# Fitting antibody loops to a Rugamonas monooxygenase

How can an antibody cover a greasy patch without stranding the charges around it? Burying hydrocarbon is favorable, but a charged group taken out of water needs a partner. The target here, an antibiotic biosynthesis monooxygenase from Rugamonas, poses that problem at a site where helices, a loop and a strand mix nonpolar side chains with acidic and basic ones.

Target sequence: MLLIANLHSHPHTADEVAATLCALAVTSRAEPGCLSYTVHRRRDQPDVFVVCELYRDQAACDAHLASPPLRQALARFETLLSAPPAIQMCDTISMPSPL

Starting antibody Fv: VH: EVQLVESGGGLVQPGRSLRLSCAASGFNLGFSDEHWVRQAPGKGLEWVSGIDALLGDTGYADSVKGRFIISRDNAKNSLHLQMNSLRVEDTALYYCAKETFVPDPDDPDEFYEFIDVWGQGTTVTVSS VL: QSVLTQPPSVSGAPGQRVTISCTGSSSDIDDGDSVHWYQQLPGTAPKLLIYDNNHRPSGVPDRFSGSKSGTSASLAITGLQAEDEADYYCQSSDDSLNELVFGGGTRLTVL

Co-folded model of the target and the binder:
């Protein structure tokens, strides 16, 4: 399953958000049910970030959202972001890539 | 200044509905869990409903399940409680409350969660 | 429905020490659960007094302290002052649930 998160920093906090997301990516990729975790910065608006996350199932996604590294990042985001992350939860409907 | 301000209380007959609102200022809702907590006249605090950070998963006390609906509107920075099929025992002062996270300064994998901000409450009276 | 048990009232003279107990079942208070304490002065909203068993937020005097052992938690108030006259509530927290559980409350009277 895919989770897409959109984050909007304040103009002066963008680099701190980027660093926080990159650190979170390292810990998230180590989670047993995390298949992929990639952090992107929009070219046209560098204070906007897109995170693409793939989880094996809903339980793996739930475990990530309850994890200490995520909750600690979320606490930092309260002052660093202009609004809470916008989250989209998606099912994969195309044939899975072999391997 | 960090504030929560409740509104929408009033006098209503049993079986009717009310919608409570909680406006947040000085911070944005949705980064931590938020709750409705009520206090009947002369009684203690009773948890009513909660909504978690990010995805907005909800929880309800048994006494209100199926009748009350909590929601969060991030665009308006407000928390809501739709109260349907009201009963006399729902008469109370209703508080909006916000949790926070505080990391342990000595252990980066430990944090503390607790309610740190309360509103002043809005009164709901259910009487025939 | 779960509830934490507190004595309905306690009293003490100025300068004395009082304690307020908070007892639950193992599903409400155990080794992994955190207990928080709130003070509610007459006519006001609750205010956080102690979080996560024994931590004091900034601005809370050090004469307030908390502890937890097994299924029981305790709030201690030393050097009792007239302004400590209030209602006190414990609340359990469980990381795996959206649910909060409050104690029934304890009215502290300063004699």
């Amino acid at each position: 399953m895919l989770l897409i998160a959109n984050l909007h920093s304040h103009p002066h906090t963008a680099d701190e958000v980027a660093a926080t997301l990159c650190a979170l990516a390292v810990t998230s990729r180590a989670e047993p049910g995390c298949l992929s975790y990639t952090v992107h910065r929009r070219r046209d608006q560098p204070d906007v970030f897109v995170v693409c996350e793939l989880y094996r199932d809903q339980a793996a996604c739930d475990a990530h959202l309850a994890s200490p590294p995520l909750r600690q990042a979320l606490a930092r985001f309260e002052t660093l972001l202009s609004a809470p992350p916008a989250i989209q939860m998606c099912d994969t409907i195309s044939m899975p890539s072999p391997l | 200044e960090v504030q929560l301000v409740e509104s929408g209380g009033g006098l209503v007959q049993p079986g009717r509905s009310l919608r409570l609102s909680c406006a947040a200022s000085g911070f944005n809702l949705g980064f931590s869990d938020e709750h409705w907590v009520r206090q009947a006249p002369g009684k203690g605090l009773e948890w009513v409903s909660g909504i978690d950070a990010l995805l907005g998963d909800t929880g309800y006390a048994d006494s209100v399940k199926g009748r009350f609906i909590i929601s969060r509107d991030n665009a308006k920075n407000s928390l809501h409680l739709q109260m349907n099929s009201l009963r006399v025992e729902d008469t109370a002062l209703y508080y909006c409350a916000k949790e926070t996270f505080v990391p342990d300064p000595d252990d980066p994998d430990e944090f503390y969660e607790f309610i740190d901000v309360w509103g002043q409450g809005t009164t709901v009276t259910v009487s025939s | 429905q779960s509830v934490l048990t507190q004595p309905p009232s306690v009293s003490g003279a100025p300068g004395q020490r009082v304690t307020i107990s908070c007892t639950g079942s193992s599903s409400d208070i155990d080794d992994g659960d955190s207990v928080h304490w709130y003070q509610q002065l007459p006519g006001t909203a609750p205010k956080l007094l102690i979080y996560d068993n024994n931590h004091r937020p900034s601005g809370v005097p050090d004469r307030f302290s908390g502890s937890k052992s097994g299924t029981s938690a305790s709030l201690a108030i030393t050097g009792l002052q007239a302004e400590d006259e209030a209602d006190y509530y414990c609340q359990s927290s469980d990381d795996s649930l959206n649910e909060l559980v409050f104690g029934g409350g304890t009215r502290l009277t300063v004699l």

All structures and changes in binding described here come from computer prediction, not laboratory measurement. Residues are numbered sequentially along each chain, without an antibody numbering scheme. Each round mutates the running best, initially the starting Fv, and is compared with it.

## Round 1

The heavy-chain mutations are p.Ala53Gly/p.Phe101Ile. Ala53 in CDR-H2 has no stable contact with the target, while Phe101 in CDR-H3 rests against target Arg71 and Ala75.

The variant is expected to bind about as well, and the running best stays. Ile101 keeps the same partners, Gly53 has none, and heavy-chain Pro103 reaches target Gln72. An aromatic ring seems dispensable at 101, although either mutation could mask the other's effect.

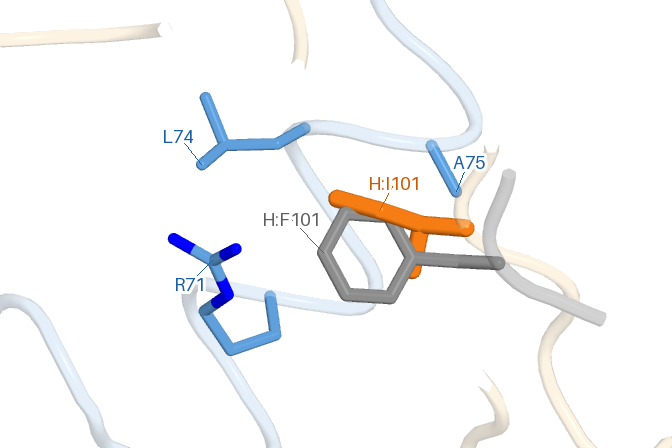
Heavy-chain p.Phe101Ile, with the old side chain gray, the new one orange, and target Arg71, Leu74 and Ala75 blue. These views use one predicted model apiece and draw its polar contacts as dashes; only those that persist from model to model count as bonds in the text.

## Round 2

Heavy-chain p.Gly30Ser adds a side chain in CDR-H1, where glycine only grazes target Pro84.

This is expected to be a weaker binder and is dropped. Ser30 presses against Pro84, but heavy-chain Asn28 loses its hydrogen bond to the target Ser82 backbone, and heavy-chain Lys98 its salt bridge to target Glu78. Making room for serine may displace useful contacts.

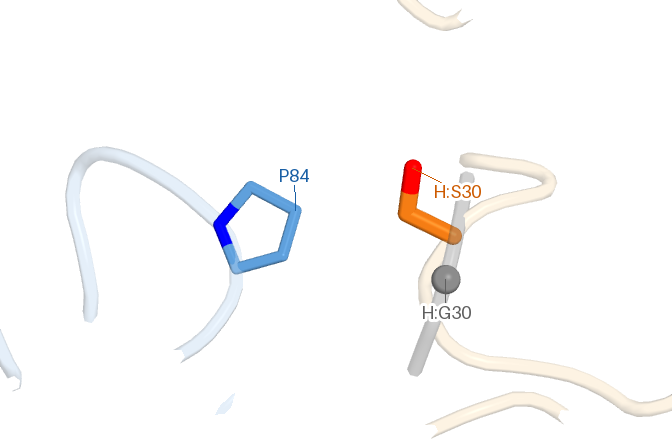
Heavy-chain p.Gly30Ser beside target Pro84.

## Round 3

Next comes heavy-chain p.Leu54Val/p.Asp109Tyr. Leu54 in CDR-H2 nestles among target Leu74, Pro85 and Ile87; Asp109 in CDR-H3 brushes target Pro68.

A weaker binder is expected, so neither mutation is kept. Both new residues retain the old partners, but heavy-chain Phe31 leaves target Pro85. The shorter valine may fill its space less well, though tyrosine could share the blame.

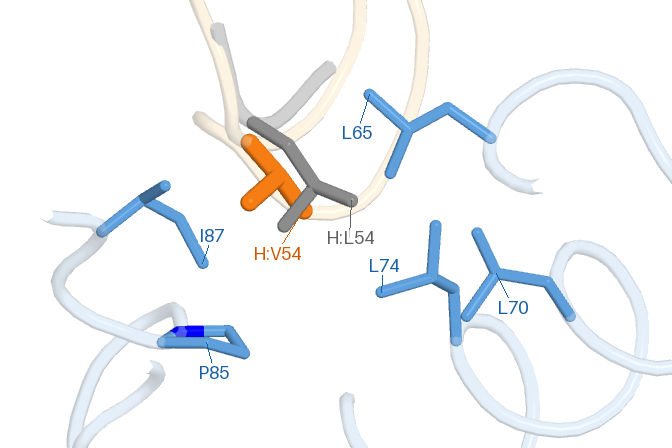
Heavy-chain p.Leu54Val with target Leu74, Pro85 and Ile87.

## Round 4

Heavy-chain p.Pro103Ala/p.Phe111Tyr alters CDR-H3. Pro103 has no consistent partner, and Phe111 lies against target Pro68 and Arg71.

The result is expected to be a stronger binder and becomes the running best. Ala103 skims target Gln72, and Tyr111 keeps only Pro68. Heavy-chain Phe101 trades target Ala75 for Pro68 and Gln72, while heavy-chain Phe27 meets target Glu78. Removing proline's backbone constraint may let the loop settle better, but the added tyrosine hydroxyl could also contribute.

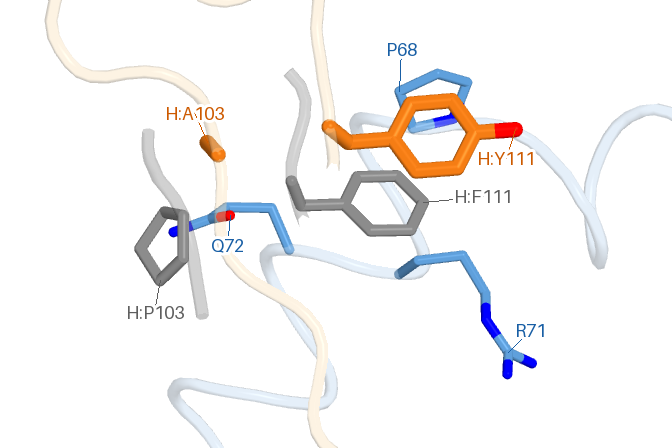
Heavy-chain p.Pro103Ala/p.Phe111Tyr near target Pro68, Arg71 and Gln72.

## Round 5

Heavy-chain p.Phe31Arg/p.Phe101Asp exchanges rings for charges. Phe31 in CDR-H1 sits among target Phe77, Glu78, Leu81, Ala83, Pro84 and Pro85; Phe101 covers target Pro68, Arg71 and Gln72.

The variant is expected to be a far weaker binder and is discarded. No reliable placement on the target emerges, so its contacts are unknown. The cost of burying charge against nonpolar surface is a plausible cause at either position.

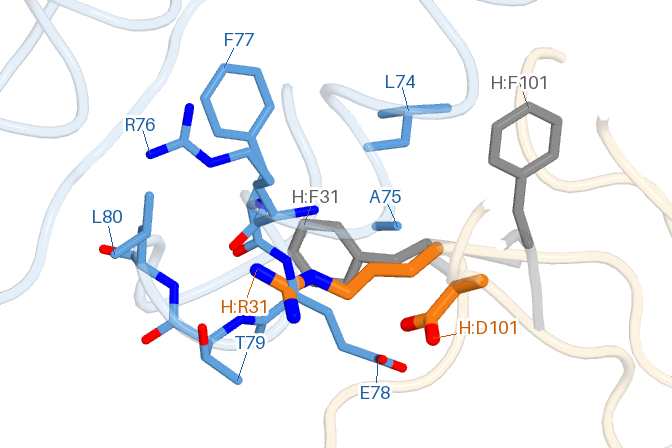
Heavy-chain p.Phe31Arg/p.Phe101Asp laid onto the earlier design's pose, with target Leu74, Ala75, Phe77 and Glu78.

## Round 6

Heavy-chain p.Gly30Asn puts an amide where glycine lightly touches target Pro84.

A weaker binder is expected, and glycine stays. Asn30 leans on Pro84 with no other contact changing, so the contacts do not explain the loss. The loop may need a backbone shape that glycine adopts most easily.

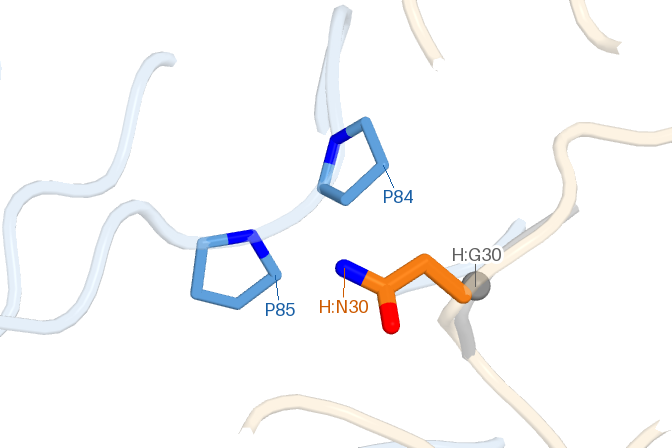
Heavy-chain p.Gly30Asn beside target Pro84 and Pro85.

## Round 7

In heavy-chain p.Gly30Leu/p.Asp109Asn, the glycine bordering target Pro84 changes along with Asp109, which now has no stable target contact.

This pair is expected to make a much weaker binder and is set aside. Leu30 lies against Pro84, and Asn109 grazes target Pro68. Heavy-chain framework Asn74 loses Pro84, and heavy-chain Phe31 loses target Ala83. Crowding at 30 would fit the earlier results, although leucine's effect is not isolated.

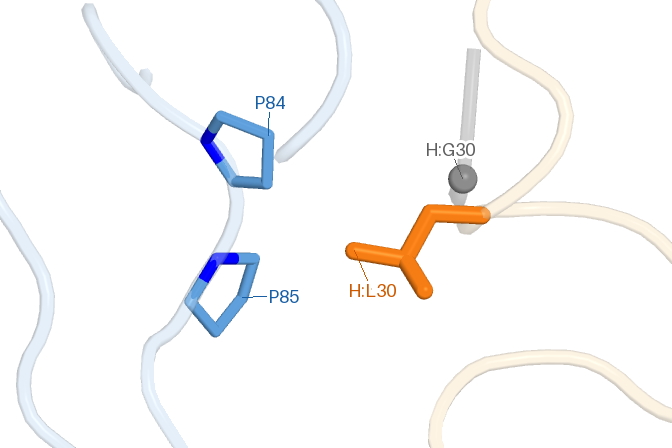
Heavy-chain p.Gly30Leu beside target Pro84 and Pro85.

## Round 8

Heavy-chain p.Leu29Arg/p.Ser32Thr changes CDR-H1 residues at the margin of the interface: Leu29 brushes target Pro84, and Ser32 target Glu78.

The design is expected to be a weaker binder and is not kept. Both replacements remain marginal, and arginine finds no salt bridge. Contacts elsewhere shift both ways, with heavy-chain Phe31 losing target Pro85 and heavy-chain Leu54 gaining target Ile87. The original residues may help shape their loop.

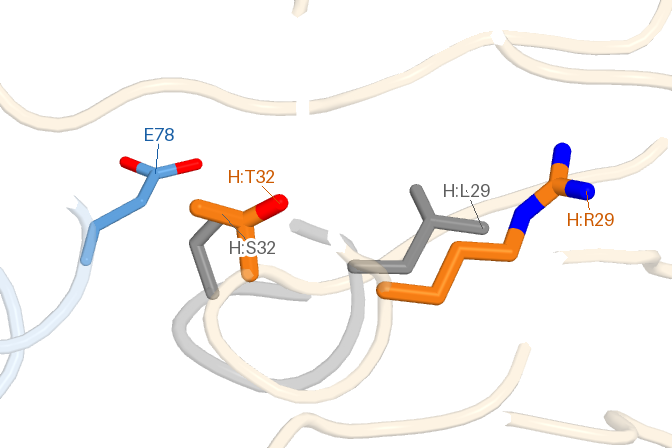
Heavy-chain p.Leu29Arg/p.Ser32Thr with target Glu78.

## Round 9

The mutations are heavy-chain p.Leu54Phe/p.Asp109Gln. Leu54 currently contacts target Leu74 and Pro85, while Asp109 lacks a steady partner.

A far weaker binder is expected, leaving the running best unchanged. Phe54 adds target Ile87 and Gln109 skims target Pro68, but heavy-chain Asp33 loses its salt bridge to target Arg71. The larger ring may push the surfaces out of alignment, though removing the charge at 109 could matter too.

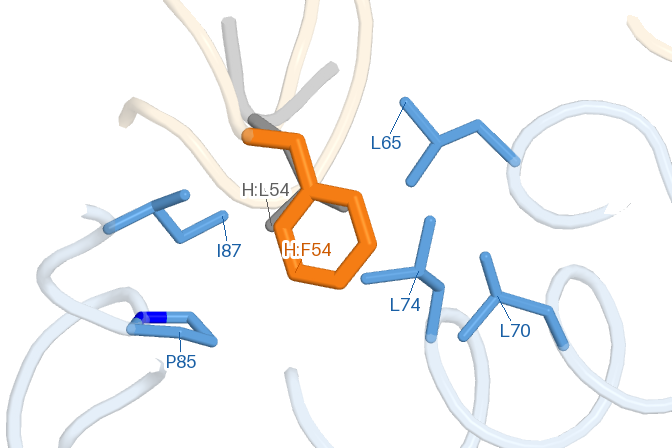
Heavy-chain p.Leu54Phe with target Leu74, Pro85 and Ile87.

## Round 10

Heavy-chain p.Asn28Leu replaces the CDR-H1 amide that hydrogen-bonds to the backbone of target Ser82.

Binding is expected to be about the same, and Asn28 remains. Leu28 loosely borders target Glu78, Leu81, Ser82 and Ala83, while heavy-chain Phe31 gains target Leu74. The hydrogen bond may be worth little in competition with water, or the new contacts may offset its loss.

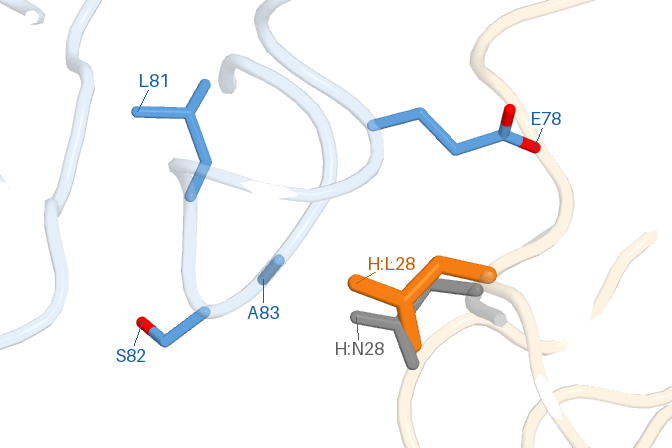
Heavy-chain p.Asn28Leu near target Glu78, Leu81, Ser82 and Ala83.

## Round 11

This round combines heavy-chain p.Asp57Arg in CDR-H2 with light-chain p.Pro57Ala in CDR-L2. Neither original residue steadily touches the target.

The combination is expected to be a stronger binder, and both mutations join the running best. Heavy-chain Arg57 forms a salt bridge with target Asp62, whereas light-chain Ala57 still has no stable contact. Turning a negative charge positive near an acid is the likeliest explanation, though neither mutation is tested alone.

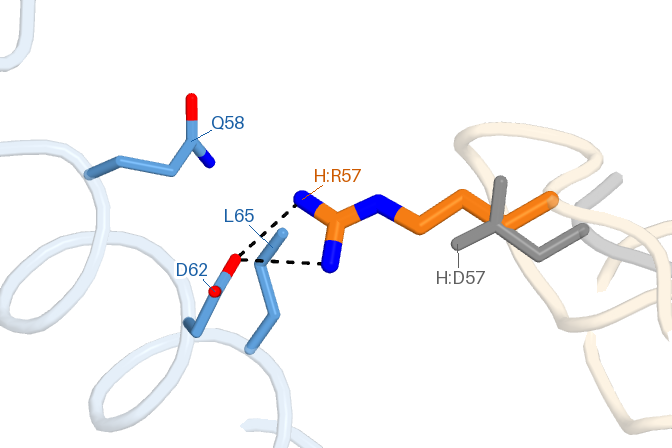
Heavy-chain p.Asp57Arg with target Gln58, Asp62 and Leu65.

## Round 12

Heavy-chain p.Leu29Ile/p.Glu113Trp follows. Leu29 grazes target Pro84, and Glu113 in CDR-H3 forms a salt bridge with target Arg71.

Expected to be a much weaker binder, this variant is dropped. Ile29 makes the same light contact, but Trp113 finds no steady partner. The lost charge pairing probably dominates, although isoleucine might also disturb CDR-H1.

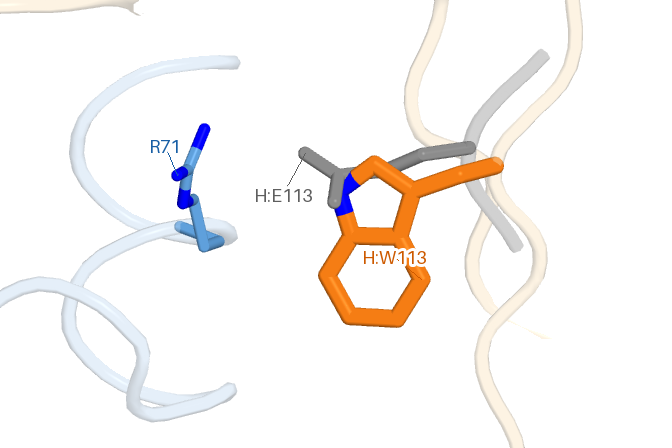
Heavy-chain p.Glu113Trp beside target Arg71.

## Round 13

Heavy-chain p.Gly30Ser/p.Phe31Leu changes neighbors. Gly30 skims target Pro84, while Phe31 spans the patch from target Phe77 to Pro85.

The expectation is a weaker binder, so both originals stay. Leu31 holds target Phe77, Glu78 and Pro85 but gives up Leu81, Ala83 and Pro84; Ser30 brushes the prolines. Leucine seems too small to replace the ring, yet serine was unfavorable alone, so the loss cannot be assigned to position 31.

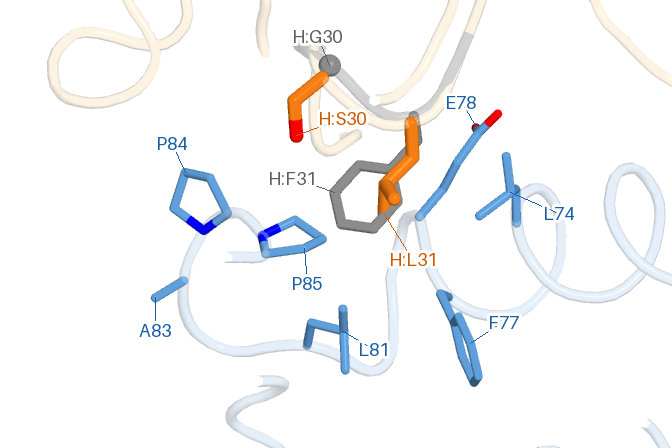
Heavy-chain p.Gly30Ser/p.Phe31Leu with target Phe77, Glu78, Leu81, Ala83, Pro84 and Pro85.

## Round 14

Heavy-chain p.Asn28Pro revisits the residue that hydrogen-bonds to the target Ser82 backbone.

A comparable binder is expected, and the running best stands. Pro28 gives up that bond and rests on target Glu78. Together with the leucine result, this suggests a tolerant position whose hydrogen bond is replaceable.

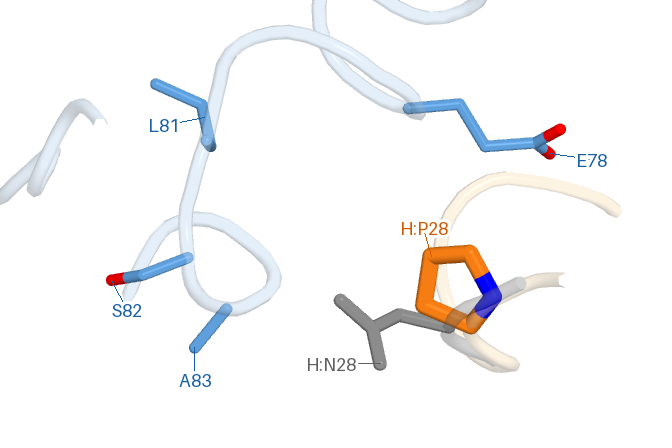
Heavy-chain p.Asn28Pro near target Glu78, Leu81, Ser82 and Ala83.

## Round 15

Heavy-chain p.Leu55Ile/p.Arg57Glu alters CDR-H2. Leu55 contacts target Leu65, Ile87 and Met89, and Arg57 pairs with target Asp62.

This is expected to be a weaker binder and is not carried forward. Ile55 loses Met89, while Glu57 brings negative charge close to Asp62. Repulsion would agree with round 11, and poorer nonpolar fit may add to it.

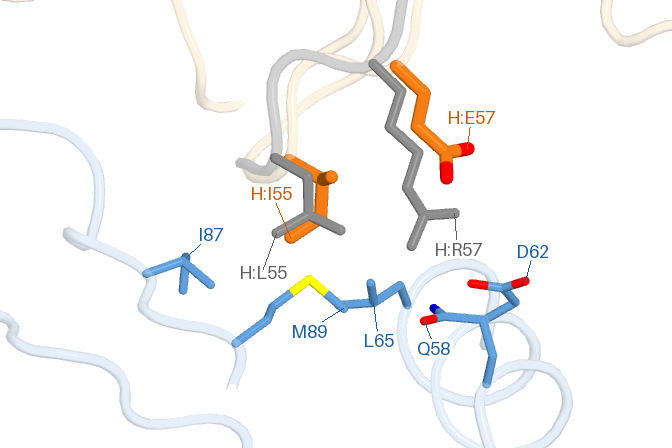
Heavy-chain p.Leu55Ile/p.Arg57Glu with target Asp62, Leu65, Ile87 and Met89.

## Round 16

In heavy-chain p.Phe31Lys/p.Glu113Trp, the residues replaced are the ring on the target's Phe77 patch and the acid paired with target Arg71.

A far weaker binder is expected, and the variant is discarded. Its placement is too uncertain to assign contacts. Presumably it sacrifices both a nonpolar anchor and a salt bridge, in shares that cannot be separated.

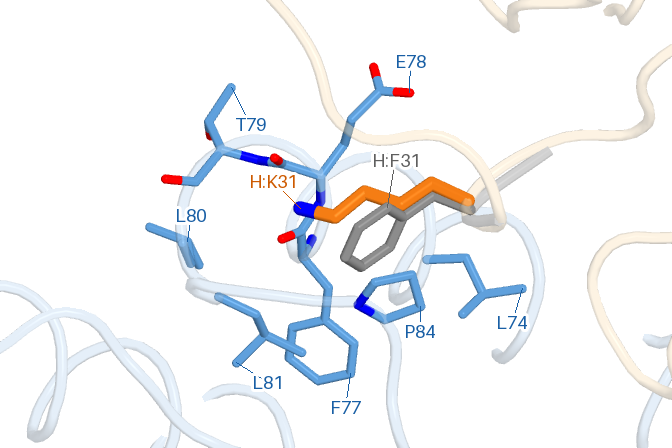
Heavy-chain p.Phe31Lys laid onto the earlier design's pose, with target Phe77, Glu78, Leu81 and Pro84.

## Round 17

Heavy-chain p.Phe101Ile now comes alone. In the running best, Phe101 lies against target Arg71, Gln72 and Ala75.

The variant is expected to be a stronger binder and becomes the running best. Ile101 keeps Arg71 and Ala75 and trades Gln72 for Leu74. Heavy-chain Leu54 regains target Ile87, and heavy-chain Glu110 adds a backbone hydrogen bond to Gln72. The compact branched side chain may fit this helix more closely. Its lack of effect in round 1 could reflect the accompanying glycine or the absence of the mutations kept since.

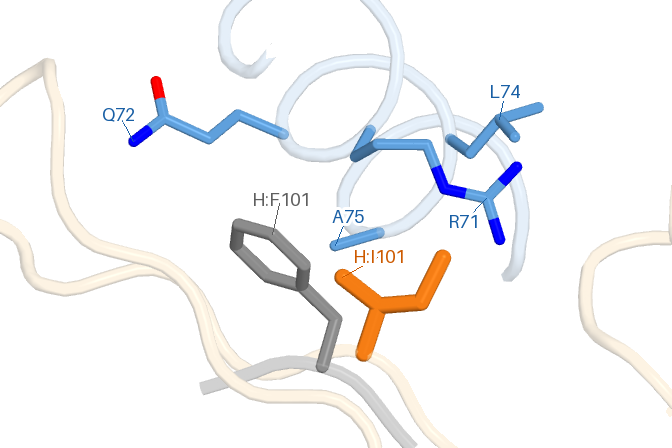
Heavy-chain p.Phe101Ile with target Arg71, Gln72, Leu74 and Ala75.

## Round 18

Heavy-chain p.Leu55Tyr/p.Thr100Tyr introduces aromatic rings. Leu55 sits against target Leu65, Ile87 and Met89; Thr100 in CDR-H3 grazes target Glu78.

The pair is expected to give a weaker binder and is dropped. Tyr55 keeps Leu65 but leaves Ile87 and Met89 for target Leu3 and Cys61, hydrogen-bonding to the latter's backbone. Tyr100 stays marginal. Heavy-chain Phe31 loses target Pro85, and heavy-chain Leu54 shifts from Ile87 to target Leu65 and Leu70. The new contacts may not repay the loss of those along the strand.

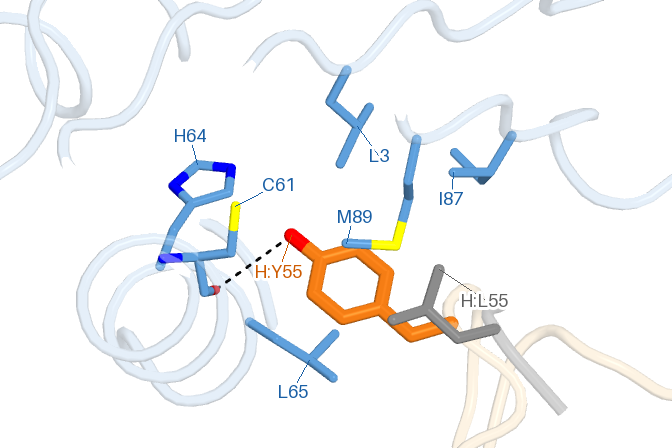
Heavy-chain p.Leu55Tyr with target Leu3, Cys61, Leu65, Ile87 and Met89.

## The resulting design

The overall best is the round 17 design, expected to be a far stronger binder than the start. It carries heavy-chain p.Asp57Arg/p.Phe101Ile/p.Pro103Ala/p.Phe111Tyr and light-chain p.Pro57Ala, and its interface is confidently predicted.

Final sequence: VH: EVQLVESGGGLVQPGRSLRLSCAASGFNLGFSDEHWVRQAPGKGLEWVSGIDALLGRTGYADSVKGRFIISRDNAKNSLHLQMNSLRVEDTALYYCAKETIVADPDDPDEYYEFIDVWGQGTTVTVSS VL: QSVLTQPPSVSGAPGQRVTISCTGSSSDIDDGDSVHWYQQLPGTAPKLLIYDNNHRASGVPDRFSGSKSGTSASLAITGLQAEDEADYYCQSSDDSLNELVFGGGTRLTVL

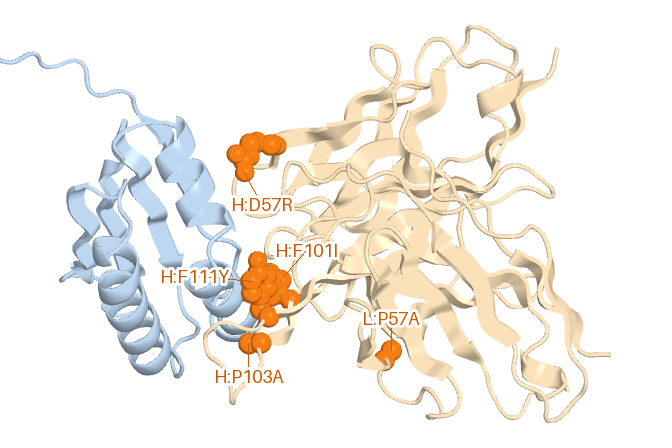
The final complex, with the target pale blue, the antibody pale orange, and side chains that differ from the start as orange spheres.

## What this target wants

The predictions favor a nonpolar core supplied by the heavy chain: a broad ring at Phe31 for the patch around target Phe77 and Pro85, leucines at 54 and 55 for target Leu65, Leu74, Ile87 and Met89, and a compact isoleucine at 101 against the helix. Heavy-chain Ala103 and Tyr111, favored as a pair, cover target Gln72, Pro68 and Arg71.

Around that core, they favor complementary charges. Heavy-chain Asp33 and Glu113 meet target Arg71, heavy-chain Lys98 meets target Glu78, and heavy-chain Arg57 meets target Asp62.

Heavy-chain position 28 appears tolerant, but the predictions argue against replacing Gly30. On the less certain evidence of combined mutations, they also discourage charge at heavy-chain 31 or 101, an acid at 57, tryptophan at 113, and reshaping the leucines at 54 and 55. They favor side chains that fit the space and leave neighboring interactions intact over those that merely touch more of the target.